# A nanobody against an Mrr domain protein

A surface made of helices beside an exposed strand poses a double chemical problem. Its nonpolar side chains need a partner of matching shape, while the backbone at the strand's edge needs hydrogen bonds to replace those it makes with water. The target here, a type IV restriction endonuclease Mrr domain-containing protein from Thermoprotei, offers such a surface.

Target sequence: MVWTWTARKIAKLIRENGVLGKIASLYVASGHAVTLNVKVGEHRVDIVASKDNVKYAIKTHLTSNPVTPKEVEEIANASSKFNAKPTLLIYGSAKIPEETLSKAKELGVKLKRVRKITLTPH

Starting nanobody: QVQLVESGGGSVQAGGSLRLSCAASGNNFKIIEMGWFRQGPGKEREGVASISSGDGSTYYTDSVKGRFTISQDNAKNTIYLQMNSLKPEDTAMYFCAGFFLVDFPGGDVEFLEYWGRGTQVTVSS

The two are predicted to dock like this:
Amino acid sequence: MVWTWTARKIAKLIRENGVLGKIASLYVASGHAVTLNVKVGEHRVDIVASKDNVKYAIKTHLTSNPVTPKEVEEIANASSKFNAKPTLLIYGSAKIPEETLSKAKELGVKLKRVRKITLTPH
Amino acid sequence: QVQLVESGGGSVQAGGSLRLSCAASGNNFKIIEMGWFRQGPGKEREGVASISSGDGSTYYTDSVKGRFTISQDNAKNTIYLQMNSLKPEDTAMYFCAGFFLVDFPGGDVEFLEYWGRGTQVTVSS
């Protein structure tokens, strides 16, 4: 059964882009336009999401390694180059040490966690 | 889980009007898109109209354009189908369906499709 193009767009995004597509689909579901693997000068941003003339720059943490202050600094620096709000999204259960929390607060980086994203096929 | 409940079906003479409603209820969900599908006697189920919760964009199948209007009340998690200038060929079971983002305990998130049980619309000559 075929939905409108929105549901098809999300399914395609997930099918073609793996975990990055799953994460981007959360933003599409919230009404954002998304672009993956964006180069900003010498920086690379995993997802740029935009809605209502506000841009978000998202770096993803996909491993079980603890989240580092350097990752926070990297997305803060990249986002400043094009006036985007920085987010570091942790996919899974990686620990966030106190020093990383402190750096995120200092630099205004949003820390967001999603443990698992699933699409039930149709 | 999300439950969809349709109302407003019934019998009407050709040229008449009906208004269908579909309310979504449940916990920890976001509506991505909702719509109406129909299945006439001996026919395959077809999409009739849909509306995206985000930007309000709509879709209509060609046979209902200009006669049917889909709308939403996001505060009530409800969509409506205003059906005007009804024809006998509009006779069908009308189903509400939706595509949802659902948050589960433990931080899991799932994209899910739910369907209502349907409401009958019968248009007589």

All structures and outcomes here are a model's predictions, plausible but untested by experiment. Numbering is sequential along each chain, rather than by an antibody scheme.

At the start, binder residues 106 to 111 in CDR3, the third binding loop, run along target Arg115 to Thr120. Binder Phe99 and Phe111 lie against helix and strand side chains, while Ile32 and Glu33 of CDR1 meet the target's N-terminal region. Each candidate carries binder mutations made on the best design so far, called the template.

## 1. Positions 97 and 99

Mutating alanine 97 to leucine and phenylalanine 99 to isoleucine is strongly disfavored by the calculation. In the template, Ala97 touches target Trp3, and Phe99 covers target Ala7, Ile10 and Leu119. The candidate cannot be placed reliably, perhaps because leucine crowds the tryptophan or isoleucine cannot replace the ring.

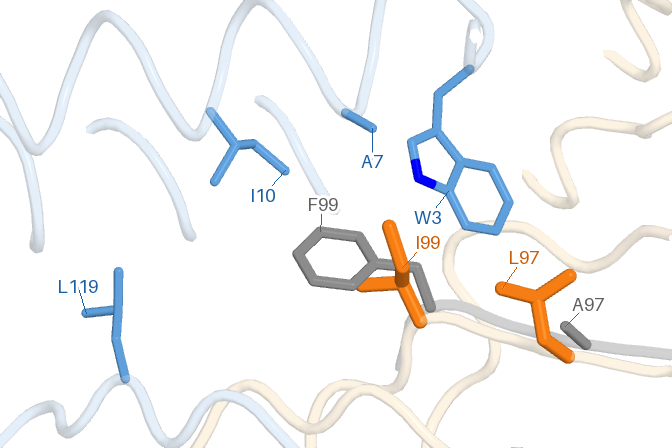
Phenylalanine 99 to isoleucine and alanine 97 to leucine, with old side chains gray, new ones orange, and target Trp3, Ala7, Ile10 and Leu119 blue. Each close-up shows one of several predicted models, with close polar atoms joined by dashes; the text goes by what most predictions agree on, which may be fewer bonds.

## 2. Positions 107 and 111

With glycine 107 to valine and phenylalanine 111 to tyrosine, the ranking is essentially unchanged, and the template stays. Val107 adds packing against target Arg113 to Arg115. Tyr111 hydrogen-bonds to target Ser25 but gives up target Ile14, Leu26 and the backbone bond to Thr120, so gains and losses may cancel.

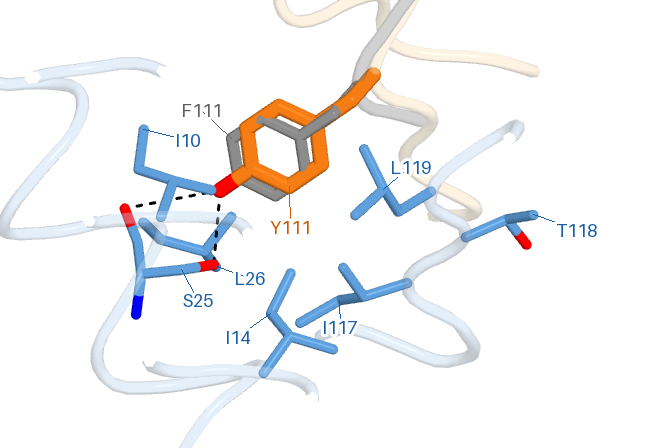
Phenylalanine 111 to tyrosine, among target Ile10, Ile14, Ser25 and Leu26.

## 3. Positions 108 and 109

Aspartate 108 to asparagine with valine 109 to proline ranks far worse. The backbone of Val109 pairs with target Lys116 and Thr118. Proline has no amide hydrogen to donate and fits strands poorly, which may explain why no dependable complex emerges.

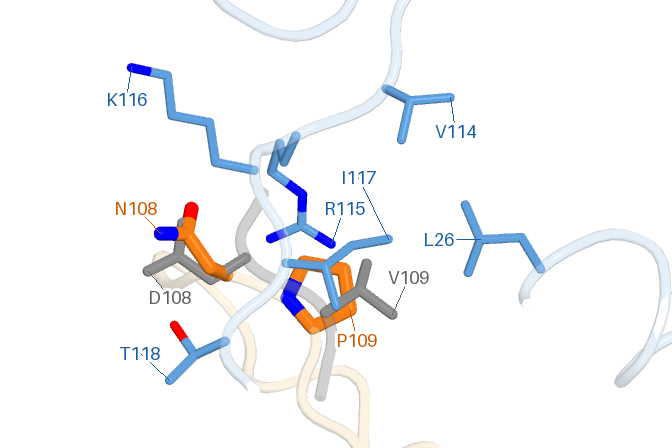
Valine 109 to proline and aspartate 108 to asparagine, beside target Val114 to Thr118.

## 4. Positions 55 and 113

The predicted effect of aspartate 55 to serine and glutamate 113 to threonine is positive, and this candidate becomes the template. Position 55 has no lasting target contact in either form, and position 113 rests on target His122 in both. Removing two negative charges may matter, but the contacts do not explain the gain.

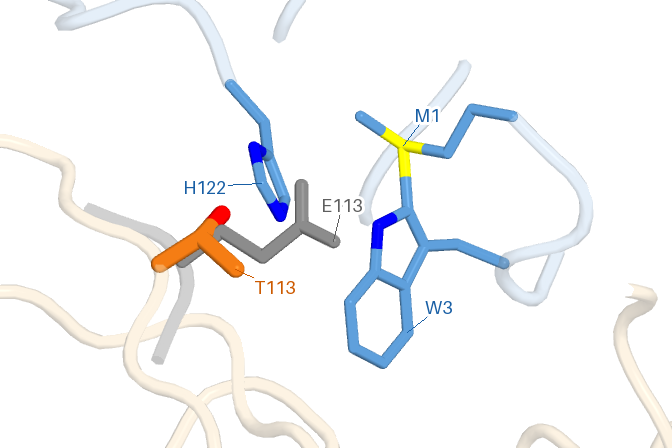
Glutamate 113 to threonine, with target Met1, Trp3 and His122.

## 5. Positions 52, 59, 108 and 112

This candidate combines serine 52 to threonine, tyrosine 59 to methionine, aspartate 108 to glutamine and leucine 112 to tryptophan. Predicted binding is weaker. The hydrogen bond from Ser52 to target Thr6 disappears, as do the packing of Tyr59 on target Val2 and the salt bridge from Asp108 to target Arg115. Trp112 keeps leucine's contact with target Thr120. No single loss can be blamed.

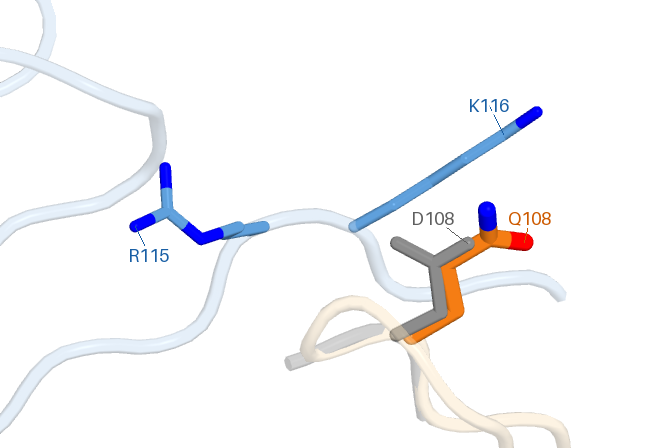
Aspartate 108 to glutamine, beside target Arg115 and Lys116.

## 6. Positions 32 and 99

Isoleucine 32 to methionine and phenylalanine 99 to glutamine give much lower predicted affinity. Both original side chains touch target Ile10, with Ile32 also reaching target Thr6 and Ala29. The candidate's placement is uncertain, but a polar amide probably suits this nonpolar patch poorly.

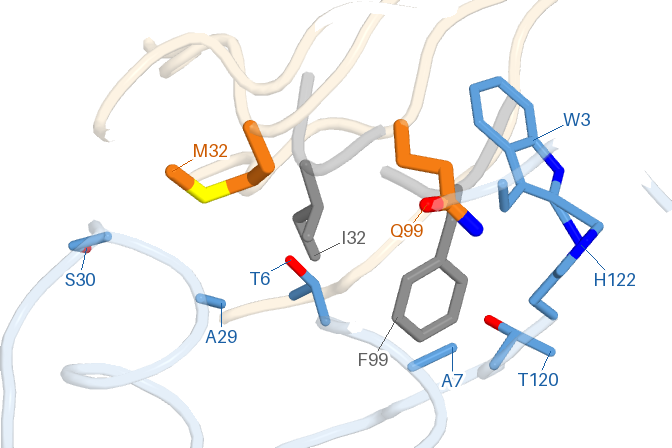
Phenylalanine 99 to glutamine and isoleucine 32 to methionine, with target Trp3, Thr6, Ala7 and Ala29.

## 7. Positions 99 and 101

The calculation strongly disfavors phenylalanine 99 to isoleucine paired with leucine 101 to methionine. Ile99 touches target Trp3 instead of Ala7, Ile10 and Leu119, and binder Ile32 leaves target Thr6. Because Met101 keeps target Leu26 and adds Ala29, the missing ring is the likelier cause, though it is not tested alone.

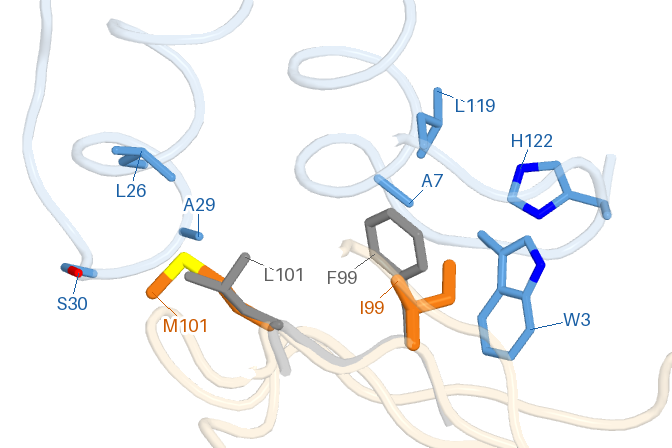
Phenylalanine 99 to isoleucine and leucine 101 to methionine, with target Trp3, Ala7, Leu26, Ala29 and Leu119.

## 8. Positions 50 and 59

Serine 50 to asparagine with tyrosine 59 to lysine has a neutral predicted effect and is not kept. Asn50 settles against target Trp3, while Lys59 loses tyrosine's contact with target Val2 and only grazes Trp5. This looks like an even trade.

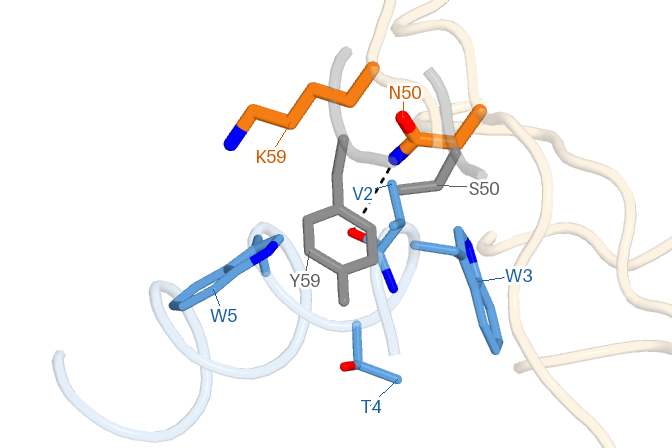
Serine 50 to asparagine and tyrosine 59 to lysine, near target Val2 to Trp5.

## 9. Positions 108 and 109

Aspartate 108 to asparagine and valine 109 to tyrosine rank level with the template, which stays. Tyr109 preserves the backbone pairing, extends to target Leu26 and Ile117, and hydrogen-bonds to target Lys112. Neutral Asn108 forfeits the salt bridge to target Arg115. Either these changes offset each other or neither matters much.

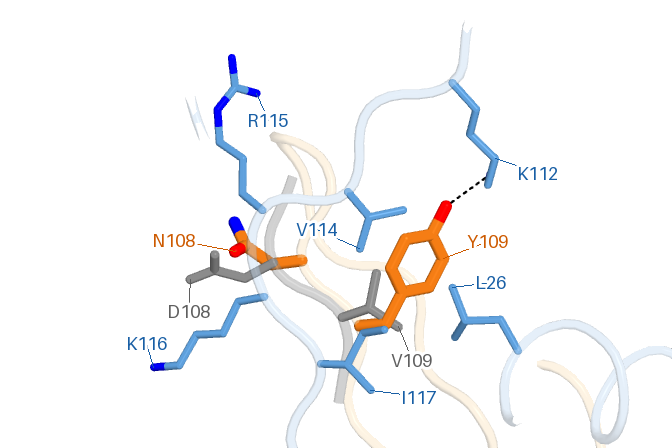
Valine 109 to tyrosine and aspartate 108 to asparagine, with target Leu26, Lys112, Arg115 and Ile117.

## 10. Positions 33, 52, 59 and 101

After glutamate 33 to tyrosine, serine 52 to glycine, tyrosine 59 to aspartate and leucine 101 to phenylalanine, predicted binding is much weaker. The model finds no convincing arrangement. In the template, Glu33 hydrogen-bonds to target Thr4 and the backbone of Ala7, and Ser52 to target Thr6. Disruption of this network at the start of a helix is one plausible cause.

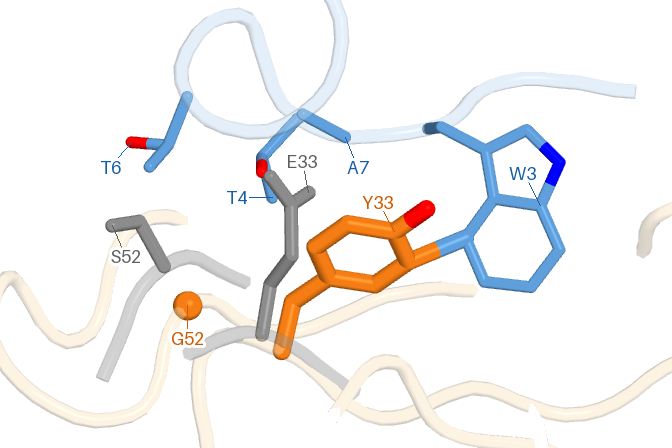
Glutamate 33 to tyrosine and serine 52 to glycine, with target Trp3, Thr4, Thr6 and Ala7.

## 11. Positions 33 and 98

Glutamate 33 to proline with glycine 98 to aspartate has a strongly negative predicted effect. Proline cannot reproduce glutamate's hydrogen bonds, and aspartate brings bulk and charge where glycine just brushes target Trp3. Both explanations are inferred from the template, since the candidate has no trustworthy bound structure.

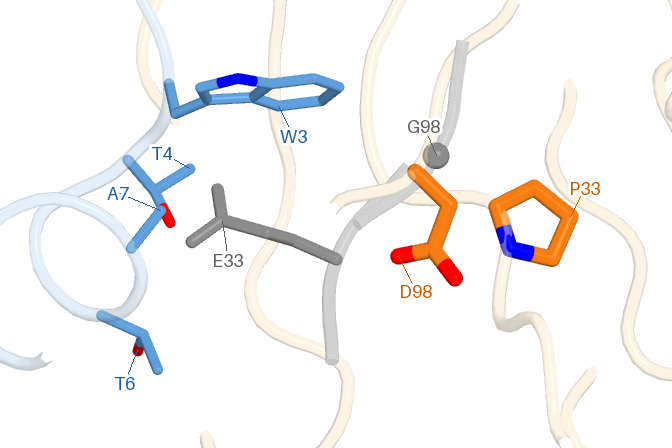
Glutamate 33 to proline and glycine 98 to aspartate, laid onto the earlier design's pose beside target Trp3, Thr4, Thr6 and Ala7.

## 12. Positions 54 and 109

Glycine 54 to asparagine with valine 109 to tyrosine is favored by the calculation, and both enter the template. Where glycine had no stable contact, Asn54 hydrogen-bonds to the backbone of target Ala29 and lies against Gly31. Tyr109 again reaches target Leu26 and Lys112. Since it brings no net gain in candidate 9, Asn54 may contribute, but neither mutation is isolated.

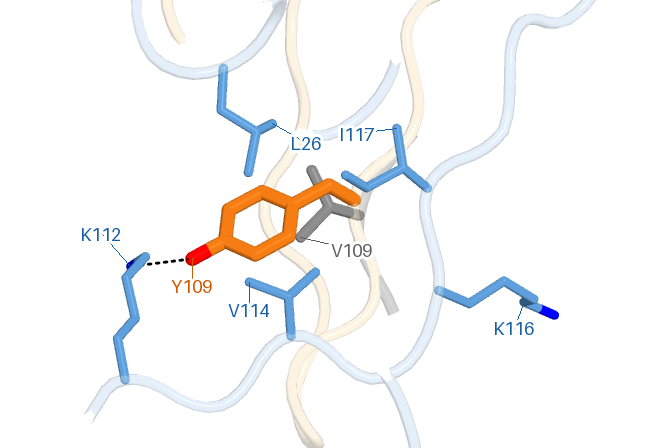
Valine 109 to tyrosine, with target Leu26, Lys112 and Val114.

## 13. Positions 54, 106, 107 and 111

Asparagine 54 to tyrosine, glycine 106 to aspartate, glycine 107 to leucine and phenylalanine 111 to methionine leave predicted affinity about the same, and none is retained. Met111 keeps the backbone pairing but packs only against target Ile10 and Ser25, and Tyr54 loses the bond to target Ala29. New contacts may compensate: Leu107 meets target Arg113, and the Asp106 backbone bonds to target Arg115.

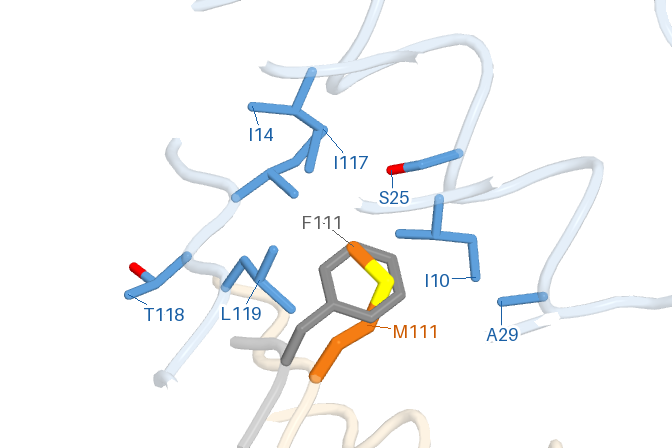
Phenylalanine 111 to methionine, among target Ile10, Ile14, Ser25, Ile117 and Leu119.

## 14. Positions 52, 57, 106 and 109

The calculation is indifferent to serine 52 to glycine, serine 57 to valine, glycine 106 to phenylalanine and tyrosine 109 to lysine, so the template stands. Gly52 loses the bond to target Thr6, while the Phe106 backbone gains one to target Arg115. Lys109 drops the bond to target Lys112 but still lies on Leu26 and Val114, presumably through its hydrocarbon stem.

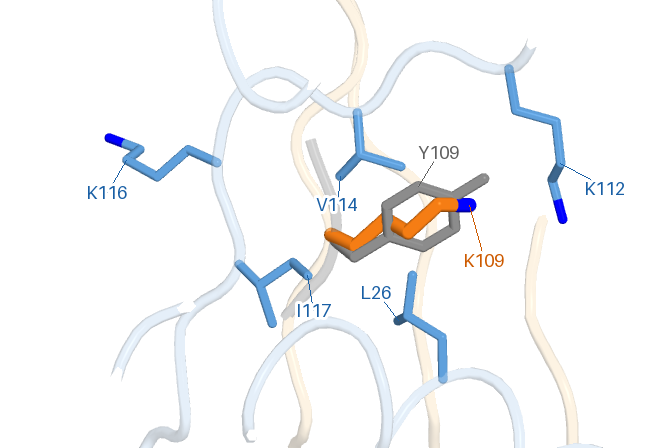
Tyrosine 109 to lysine, with target Leu26, Lys112 and Val114.

## 15. Positions 52 and 99

Serine 52 to alanine with phenylalanine 99 to leucine ranks worse. Leu99 keeps target Ala7 but loses Trp3, Ile10 and Leu119, and Ala52 cannot bond to target Thr6. Candidate 14 loses that bond without net cost, which points toward the ring as the larger loss.

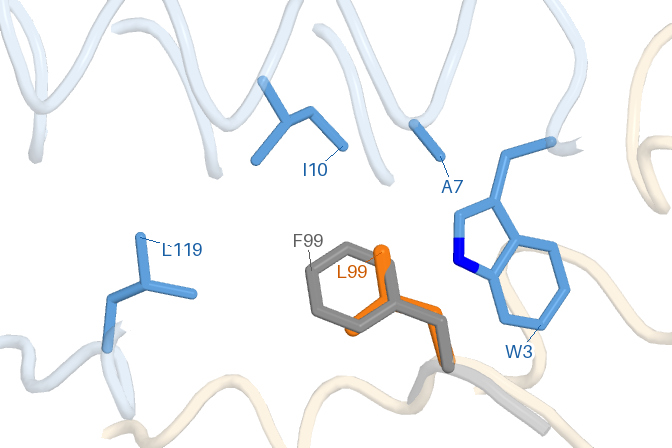
Phenylalanine 99 to leucine, with target Trp3, Ala7, Ile10 and Leu119.

## 16. Positions 59 and 107

With tyrosine 59 to aspartate and glycine 107 to valine, predicted binding hardly changes, and neither is adopted. Position 59 only skims the target's N-terminus before and after. Val107 keeps its backbone bond and again packs along target Arg113 to Arg115, apparently to little benefit.

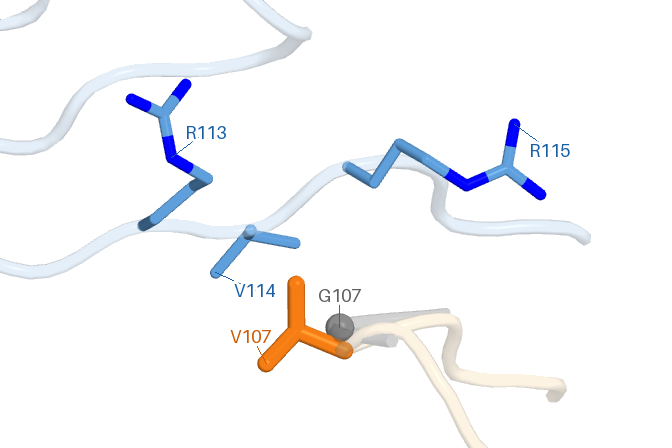
Glycine 107 to valine, beside target Arg113, Val114 and Arg115.

## 17. Positions 52, 108, 109 and 112

Serine 52 to asparagine, aspartate 108 to asparagine, tyrosine 109 to valine and leucine 112 to lysine give higher predicted affinity and a new template. Asn52 maintains the bond to target Thr6, Val109 keeps the strand pairing, and binder Lys112 stays at the fringe of target Thr120. The salt bridge to target Arg115 and tyrosine's extra contacts disappear. Elsewhere, Asn54 gains target Ser30 and the Gly106 backbone bonds to target Arg115, but some packing on target Ile10 and Ile14 is lost. The contacts offer no clear reason for the improvement.

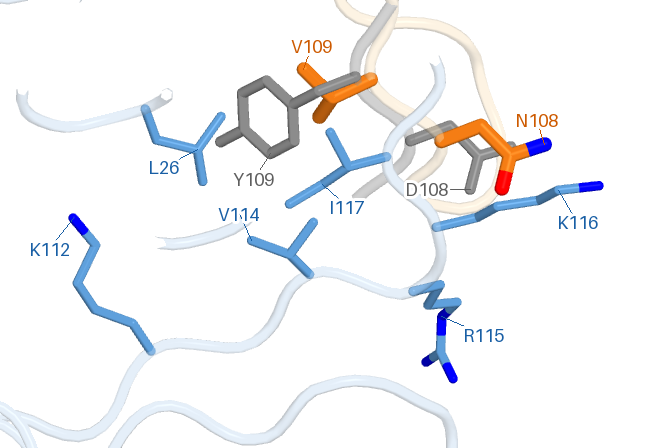
Tyrosine 109 to valine and aspartate 108 to asparagine, with target Leu26, Lys112, Arg115 and Lys116.

## What the target asks of a binder

Candidate 17 is the best overall, ranking far better than the start, with a confidently modelled interface. It differs from the start by Asn52, Asn54, Ser55, Asn108, Lys112 and Thr113.

Final sequence: QVQLVESGGGSVQAGGSLRLSCAASGNNFKIIEMGWFRQGPGKEREGVASINSNSGSTYYTDSVKGRFTISQDNAKNTIYLQMNSLKPEDTAMYFCAGFFLVDFPGGNVEFKTYWGRGTQVTVSS

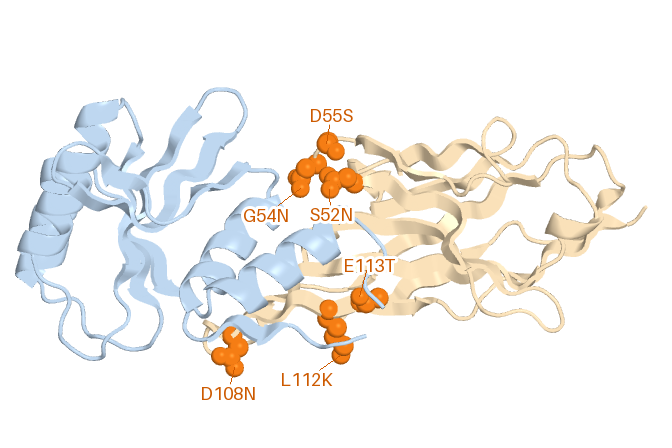
The final complex, with the target pale blue, the binder pale orange and the side chains that differ from the start as orange spheres.

The predictions favor a CDR3 whose backbone at positions 107, 109 and 111 pairs with target Arg115 to Thr120. Its side chains have some freedom. In the combinations tried, position 109 accepts valine, tyrosine or lysine, position 108 needs no charge, and position 111 accepts phenylalanine, tyrosine or methionine, all large and mostly nonpolar.

Against the helices, the predictions favor binder Phe99 over target Trp3, Ala7 and Leu119, and binder Glu33 hydrogen-bonded near target Thr4. The best design also places polar side chains at 52 and 54, facing target Thr6 and the Ala29 backbone.

The changes to avoid, each judged alongside other mutations, are an aliphatic or polar replacement for binder Phe99, loss of Glu33, proline in the pairing strand, and added bulk or charge at positions 97 and 98 beside target Trp3.